The site on UPF0235 protein C15orf40 homolog, from Muroidea, posed a mixed chemical problem. Leucines and prolines lay among glutamates, an aspartate and an arginine, spread over a helix, a strand and nearby loops. A binder had to cover nonpolar surface without leaving charged groups cut off from water or a partner.

The target sequence: MPKKAGATSKGKNQTKEPETPPPPTGPVATDSKGFVTIAIHAKPGSKQNAVTDLNTEAVGVAIAAPPSEGEANAELCRYLSKVLDLRKSDVVLDKGGKSREKVVKLLASTTPEEVLEKLRTEAEKK

The starting minibinder, with 72 residues and two helices: HEEEEEEERKLRRRLRSYLIVIIYYYNQIRYYRRAARGGAARRIIARLRRKLRYYIRKYYRVARELAAAAAQ

Co-folded model of the target and the binder:
């Protein structure tokens, strides 16, 4: 019978009861190891840090740092640590070091629900 | 006149943000309904439904504000 029924991935032990973790849906998700991840569309060279919008694919983030990859990446993670009320060491860039399409991983004990609400609230400021 | 357009833009962004949260909870509920059985799953789904209803109410409150602003 079909195993295609939406389960199909490698590393399927991603989860618990219920079985697999919820599929990634929107910009804040949980990876196969249980860490919360945020898909980011980065906008460096801005005057101010801001969460500019939430979309189905990514969170838009204006970054008050030059478009140099190291400076923008460091500032992105620092800014998000403040928005999410996490230690700077708990916010790491997982993918996209040289790309505007980045993934940030959170090493702290948090949930996609808490993260999404904090990002939503920050977006209302602008 | 320009202030009204800015207010409408802010309200539309807020609607979109609530919609993203609503989609998250909707998909979580769909996932647990397909994948789980028993009392633990029912409690998780019940919690997710309460959250979904909360954000749907927030969404409609903002939608009413937008409709009122657009009528100006």
């Amino acid at each position: 019978m079909p195993k295609k029924a939406g389960a199909t991935s490698k590393g399927k032990n991603q989860t618990k009861e219920p079985e697999t973790p919820p599929p990634p849906t929107g910009p804040v998700a949980t990876d196969s190891k249980g860490f919360v991840t945020i898909a980011i569309h980065a906008k460096p060279g801005s005057k101010q840090n801001a969460v500019t919008d939430l979309n189905t694919e990514a969170v838009g983030v204006a970054i008050a740092a030059p478009p140099s990859e190291g400076e923008a990446n460091a500032e992105l993670c620092r800014y998000l640590s403040k928005v999410l009320d996490l230690r700077k060491s708990d916010v790491v860039l997982d993918k996209g070091g040289k790309s505007r399409e980045k993934v940030v991983k959170l090493l702290a004990s948090t949930t996609p629900e808490e993260v999404l609400e904090k990002l939503r609230t920050e977006a209302e400021k602008k | 006149h320009e202030e009204e357009e800015e207010e409408e833009r802010k309200l539309r962004r807020r609607l979109r943000s609530y919609l993203i949260v609503i989609i998250y909870y909707y998909n979580q509920i769909r996932y647990y309904r397909r994948a789980a059985r028993g009392g633990a799953a029912r409690r998780i789904i019940a919690r997710l439904r309460r959250k979904l209803r909360y954000y749907i109410r927030k969404y409609y409150r903002v939608a009413r504000e937008l409709a009122a602003a657009a009528a100006q």

All structures and binding effects described here were computed, and however plausible, none was measured. Each step made replacements in the template, the best binder so far.

## Step 1: Ala35Ile + Ala36Val + Tyr55Trp

Tyr55, on the binder's second helix, lay against target Glu117 and hydrogen-bonded to it, while neither alanine had a steady contact. Predicted affinity stayed about level, and the template was kept. Trp55 rested on target Arg120 instead, so new packing may have offset the lost bond.

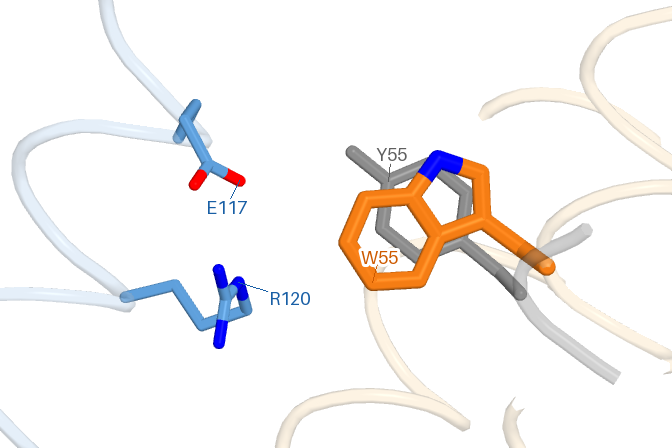
Tyr55Trp, with the old side chain in gray, the new one in orange, and target Glu117 and Arg120 in blue. Throughout, dashed lines are the polar contacts of just the one model drawn; only those that persist from model to model count as bonds in the text.

## Step 2: Tyr31Ala + Tyr32Leu + Leu48Gln

On the first helix, Tyr31 covered target Pro21 and Pro22, and Tyr32 had no regular partner. Leu48, on the second, grazed target Glu113. Predicted affinity fell sharply, and the variant could not be placed reliably. Losing two rings and a leucine may have disturbed the binder's own packing, but no single replacement could be blamed.

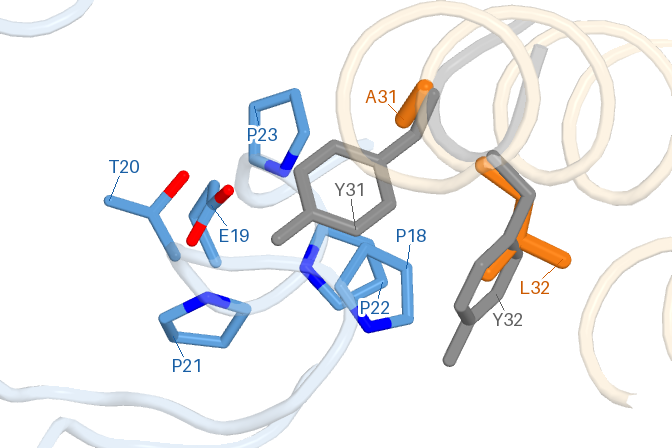
Tyr31Ala and Tyr32Leu, overlaid on the template's pose beside target Pro18 through Pro23.

## Step 3: Val21Thr

Val21, midway along the first helix, lightly touched target Leu116 and Arg120. This replacement brought a large fall in predicted affinity and left the binding mode uncertain. Threonine has nearly the shape of valine, so the likely cost was a hydroxyl in a nonpolar spot.

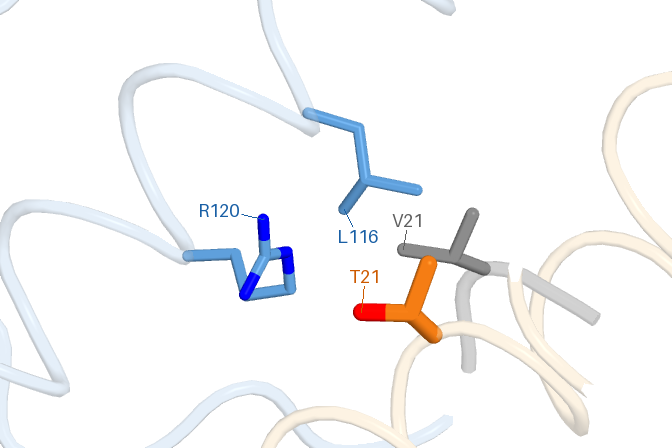
Val21Thr beside target Leu116 and Arg120.

## Step 4: Ile20Gln

The binder's Ile20 nestled among target Pro27, Leu54, Asn55 and Thr56. Predicted affinity fell steeply. No dependable complex emerged, probably because this patch offered a buried amide too little in return for the water it shed.

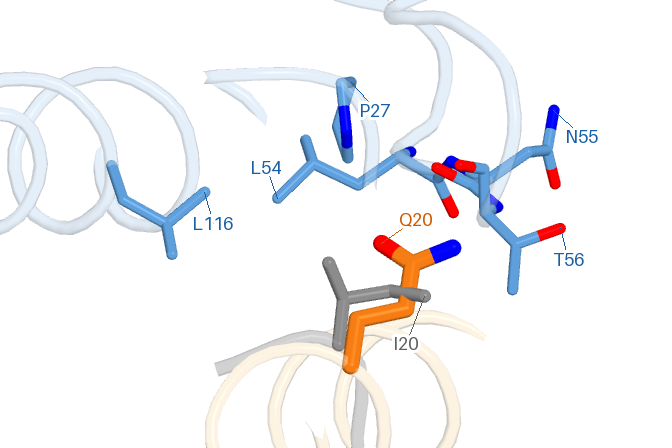
Ile20Gln, overlaid on the template's pose near target Pro27, Leu54, Asn55 and Thr56.

## Step 5: Arg14Ala + Tyr18Phe + Tyr31Gln

Arg14 formed a salt bridge with target Glu124, Tyr18 hydrogen-bonded to target Arg120, and Tyr31 lay on the target's prolines. The result was a large fall in predicted affinity, with no settled placement. Removing both a charge and a hydroxyl may have loosened the hold on the target helix, although their effects were not separated from the change at position 31.

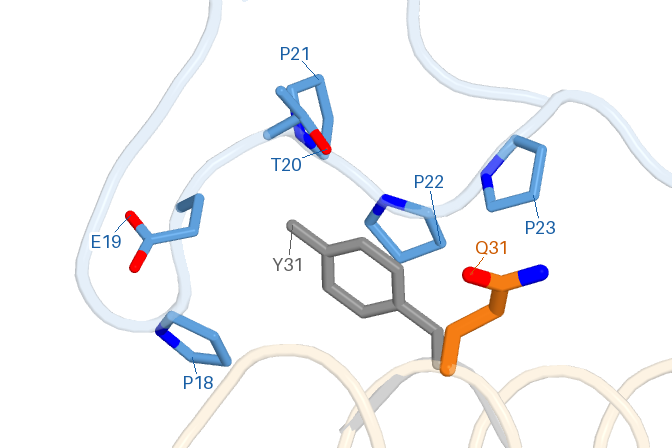
Tyr31Gln, superimposed on the template's pose near target Pro18 through Pro23.

## Step 6: Arg14Tyr + Tyr24Asn + Ala35Lys

Tyr24 spanned target Pro112, Glu113 and Leu116, Arg14 paired with target Glu124, and Ala35 made no lasting contact. Predicted affinity fell far below the template's. The new contacts could not be trusted, but a small polar asparagine was unlikely to cover what the ring had, and the lost charge may have added to the cost.

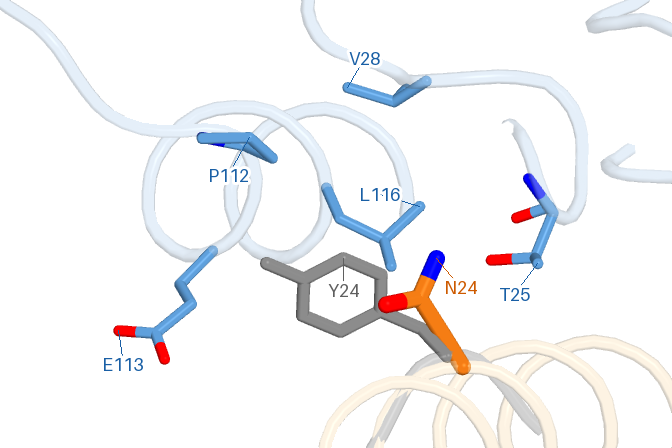
Tyr24Asn, overlaid on the template's pose near target Pro112, Glu113 and Leu116.

## Step 7: Ile20Val + Ala40Arg + Lys58Arg

Ile20 occupied the patch around target Leu54, whereas Ala40 and Lys58, on the second helix, had no steady target partners. Predicted affinity rose, and this variant became the template.

Val20 kept hold of target Pro27, Leu54 and Asn55, suggesting that a smaller nonpolar branch sufficed. Arg40 brushed target Glu19. Arg58 came near the like-charged target Arg120, against which Tyr55 now also rested. The contacts did not single out a cause.

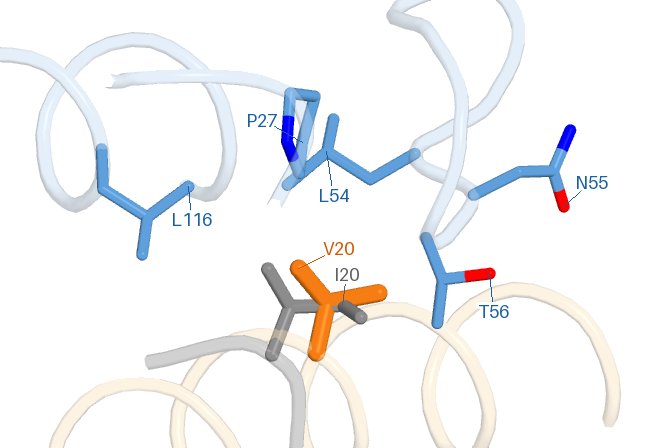
Ile20Val among target Pro27, Leu54, Asn55 and Thr56.

## Step 8: Tyr18Leu + Gln28Asn + Arg40Gly

In this template, Tyr18 leaned on target Arg120 and hydrogen-bonded to target Glu124. Gln28 and Arg40 only skimmed the target's proline-rich stretch. Predicted affinity fell, so the replacements were dropped. Leu18 still reached Arg120 but could not make the hydrogen bond, Asn28 remained marginal, and Gly40 lost contact. The missing hydroxyl or glycine's tendency to weaken helices could have contributed.

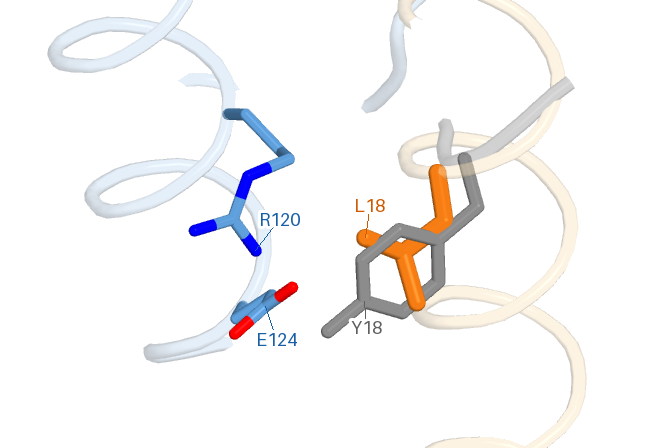
Tyr18Leu beside target Arg120 and Glu124.

## Step 9: Arg14Asn + Tyr25His + Tyr31Leu

Arg14 lay against target Glu124, Tyr25 hydrogen-bonded to target Glu113, and Tyr31 sat on target Pro22. With predicted affinity essentially unchanged, the template stood. His25 preserved the hydrogen bond and Leu31 covered target Pro22 and Pro23, while Asn14 scarcely reached Glu124. Apparently, different side chains could do similar work at positions 25 and 31.

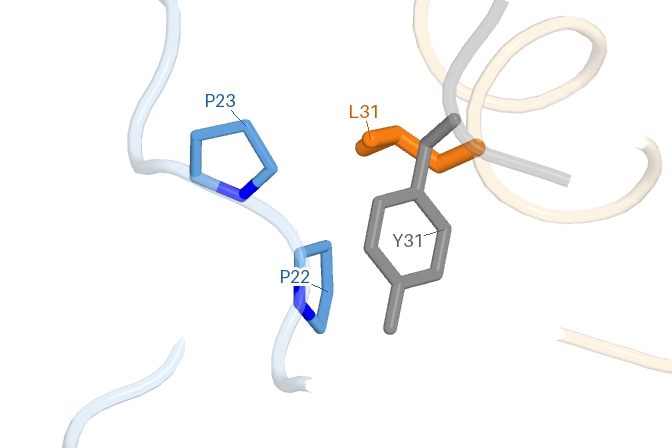
Tyr31Leu beside target Pro22 and Pro23.

## Step 10: Val21Leu

The binder's Val21 rested on target Leu116. With leucine there, predicted affinity rose, and the replacement was carried forward. Leu21 reached both Leu116 and Arg120 of the target. Nearby, Arg16 gained a salt bridge to target Asp53, and Ser17 settled against target Leu54. Together with the threonine result, this suggested a nonpolar space that valine had underfilled.

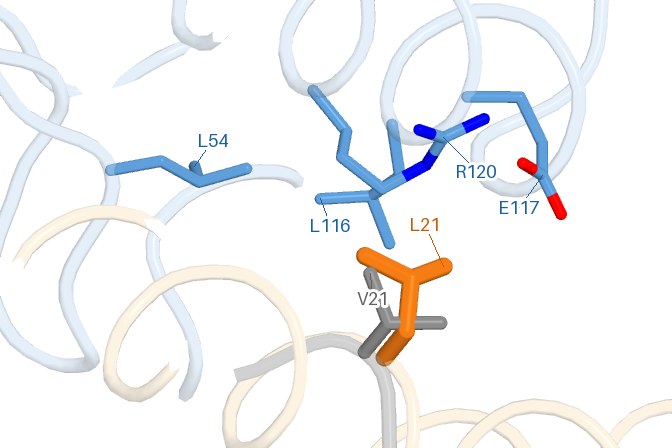
Val21Leu among target Leu54, Leu116, Glu117 and Arg120.

## Step 11: Tyr31Trp + Arg47His + Tyr55Asn

Tyr31 covered target Pro21 and Pro22, and Arg47 formed a salt bridge with target Glu113. Tyr55 both packed against and hydrogen-bonded to target Glu117 and Arg120. Predicted affinity fell, and the template was retained.

Trp31 extended to target Thr20 and His47 hydrogen-bonded to Glu113, but Asn55 hardly reached its partners. The salt bridge from binder Lys51 to Glu117 also disappeared, making the shortened side chain at 55 a plausible cause.

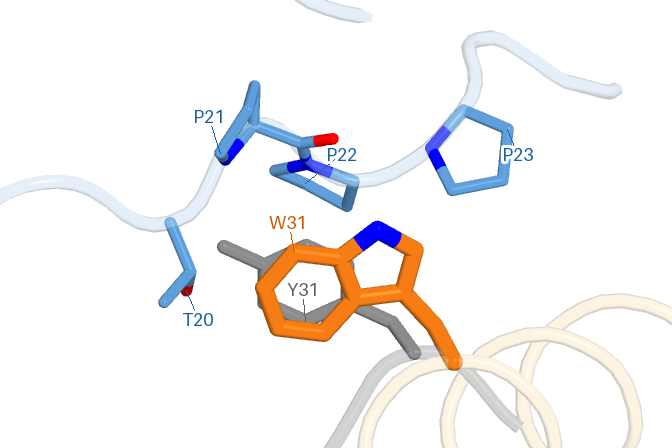
Tyr31Trp beside target Thr20 through Pro23.

## Step 12: Lys10Tyr

Lys10, early in the first helix, had no steady target contact in this template. Predicted affinity fell a long way, and the binder found no convincing position. The contacts did not explain this, though a positive charge may have helped near the acidic target helix.

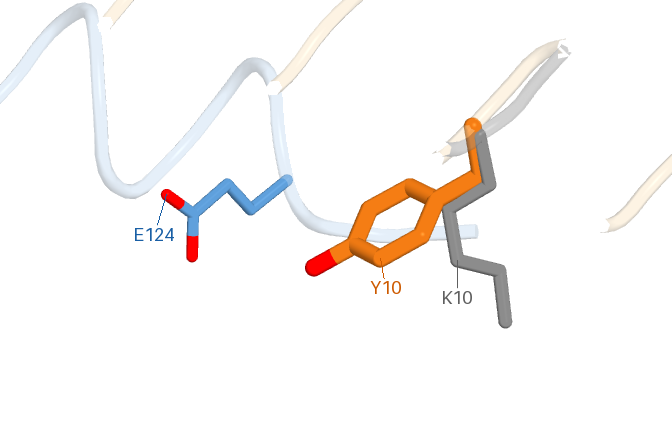
Lys10Tyr, overlaid on the template's pose near target Glu124.

## Step 13: Gln28Asn + Tyr31Trp + Tyr55Asn

Gln28 grazed target Pro21, Tyr31 lay on the same proline-rich stretch, and Tyr55 held target Glu117 and Arg120. A large fall in predicted affinity followed. Trp31 again broadened its contact, Asn55 made only a glancing one, and Lys51 lost its salt bridge. This pointed once more toward position 55, although Asn28's faint touch on target Pro24 did not explain the deeper fall.

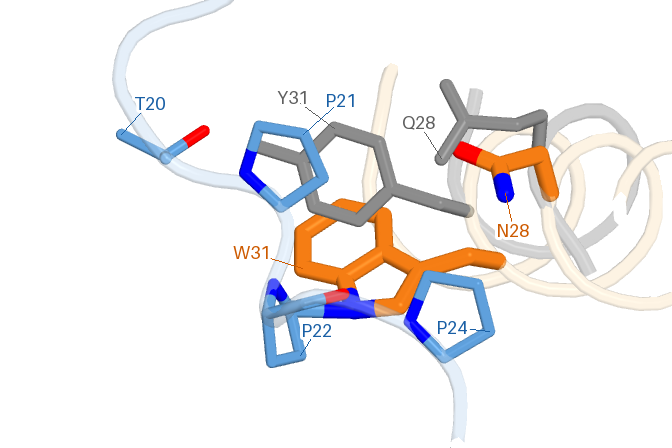
Tyr31Trp and Gln28Asn near target Thr20, Pro21, Pro22 and Pro24.

## Step 14: Tyr24His

The binder's Tyr24 lay against target Pro24, Glu113 and Leu116. Predicted affinity fell heavily, and no reliable arrangement remained. As with asparagine earlier, a smaller, more polar side chain seemed a poor substitute for tyrosine's broad face.

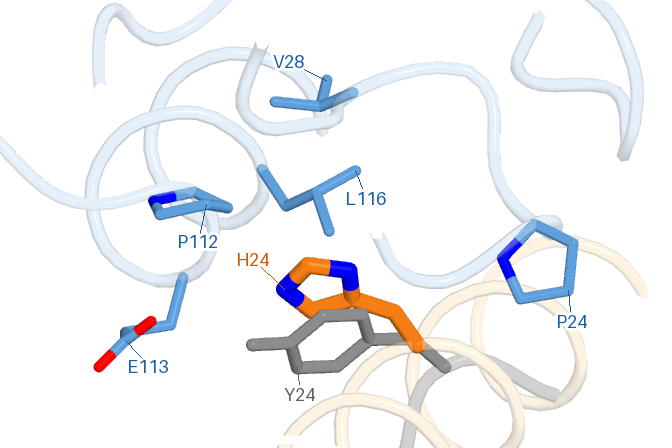
Tyr24His, superimposed on the template's pose near target Pro112, Glu113 and Leu116.

## Step 15: Ser17Ala + Ala35His + Arg47His

Ser17 sat against target Leu54, Arg47 paired with target Glu113, and Ala35 had no stable partner. Predicted affinity rose, and all three replacements entered the template.

Ala17 stayed against Leu54 and added a hydrogen bond between their backbones. His47 hydrogen-bonded to Glu113, while His35 remained unengaged. Alanine favors helices and suits a leucine neighbor, so it may have seated the binder more closely, but its contribution was not isolated.

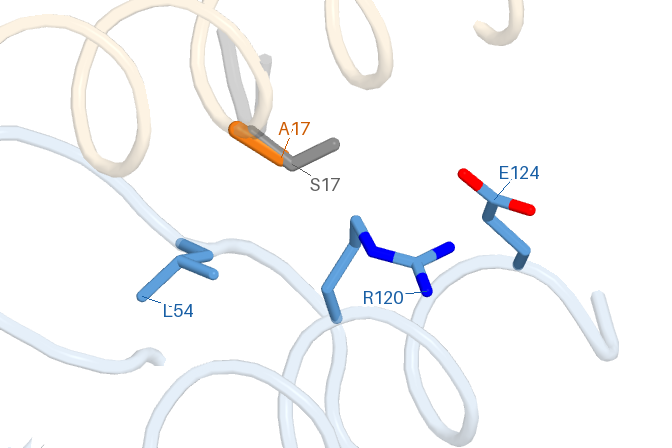
Ser17Ala near target Leu54, Arg120 and Glu124.

## Step 16: Gln28Met + Tyr31Trp + Arg37Ser

None of these residues, late in the first helix and in the following loop, now touched the target steadily. Predicted affinity hardly moved, and the template stayed. Met28 and Trp31 both reached target Pro22, and Trp31 also met target Thr20, suggesting that extra contact with this probably flexible stretch was worth little.

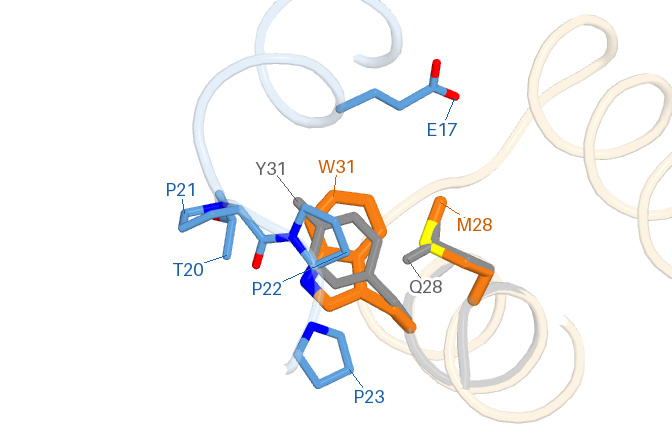
Tyr31Trp and Gln28Met near target Thr20 through Pro23, with the template overlaid on the new pose.

## The resulting design

The best design came from step 15: HEEEEEEERKLRRRLRAYLVLIIYYYNQIRYYRRHARGGRARRIIAHLRRKLRYYIRRYYRVARELAAAAAQ

It carried Ser17Ala + Ile20Val + Val21Leu + Ala35His + Ala40Arg + Arg47His + Lys58Arg. Its predicted affinity was far above that of the start, and its interface was modelled with confidence.

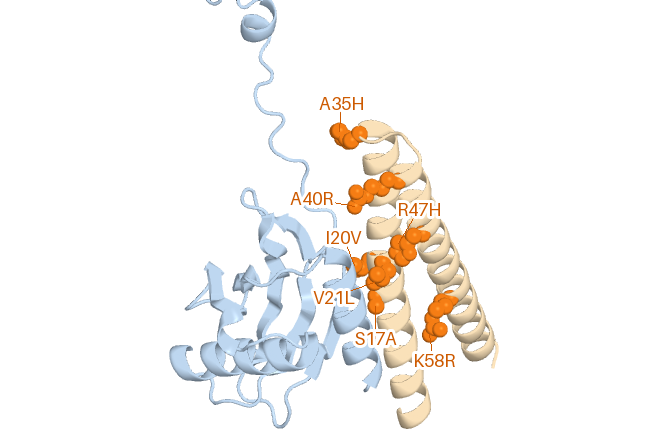
The final complex, with the target in pale blue, the binder in pale orange, and side chains that differ from the start as orange spheres.

## What the target wanted

The predictions favored a nonpolar center on the binder's first helix: small Ala17 against target Leu54, branched Val20 between target Pro27 and the strand, and the longer Leu21 and aromatic Tyr24 on target Leu116.

Around that center, they favored partners for the target's charges. Binder Arg16 and Lys51 formed salt bridges with target Asp53 and Glu117, respectively. Tyr25 and His47 hydrogen-bonded to target Glu113. The rings of Tyr18 and Tyr55 lay on target Arg120 while these residues bonded to target Glu124 and Glu117, respectively.

The predictions argued against polar replacements at binder positions 20 and 21, a smaller polar residue at 24, and tyrosine in place of Lys10, which rested on target Lys126 in the final model. Asparagine at 55 also fared poorly, though it was tried only in combinations. Adding bulk against the target's proline-rich stretch brought no evident predicted gain.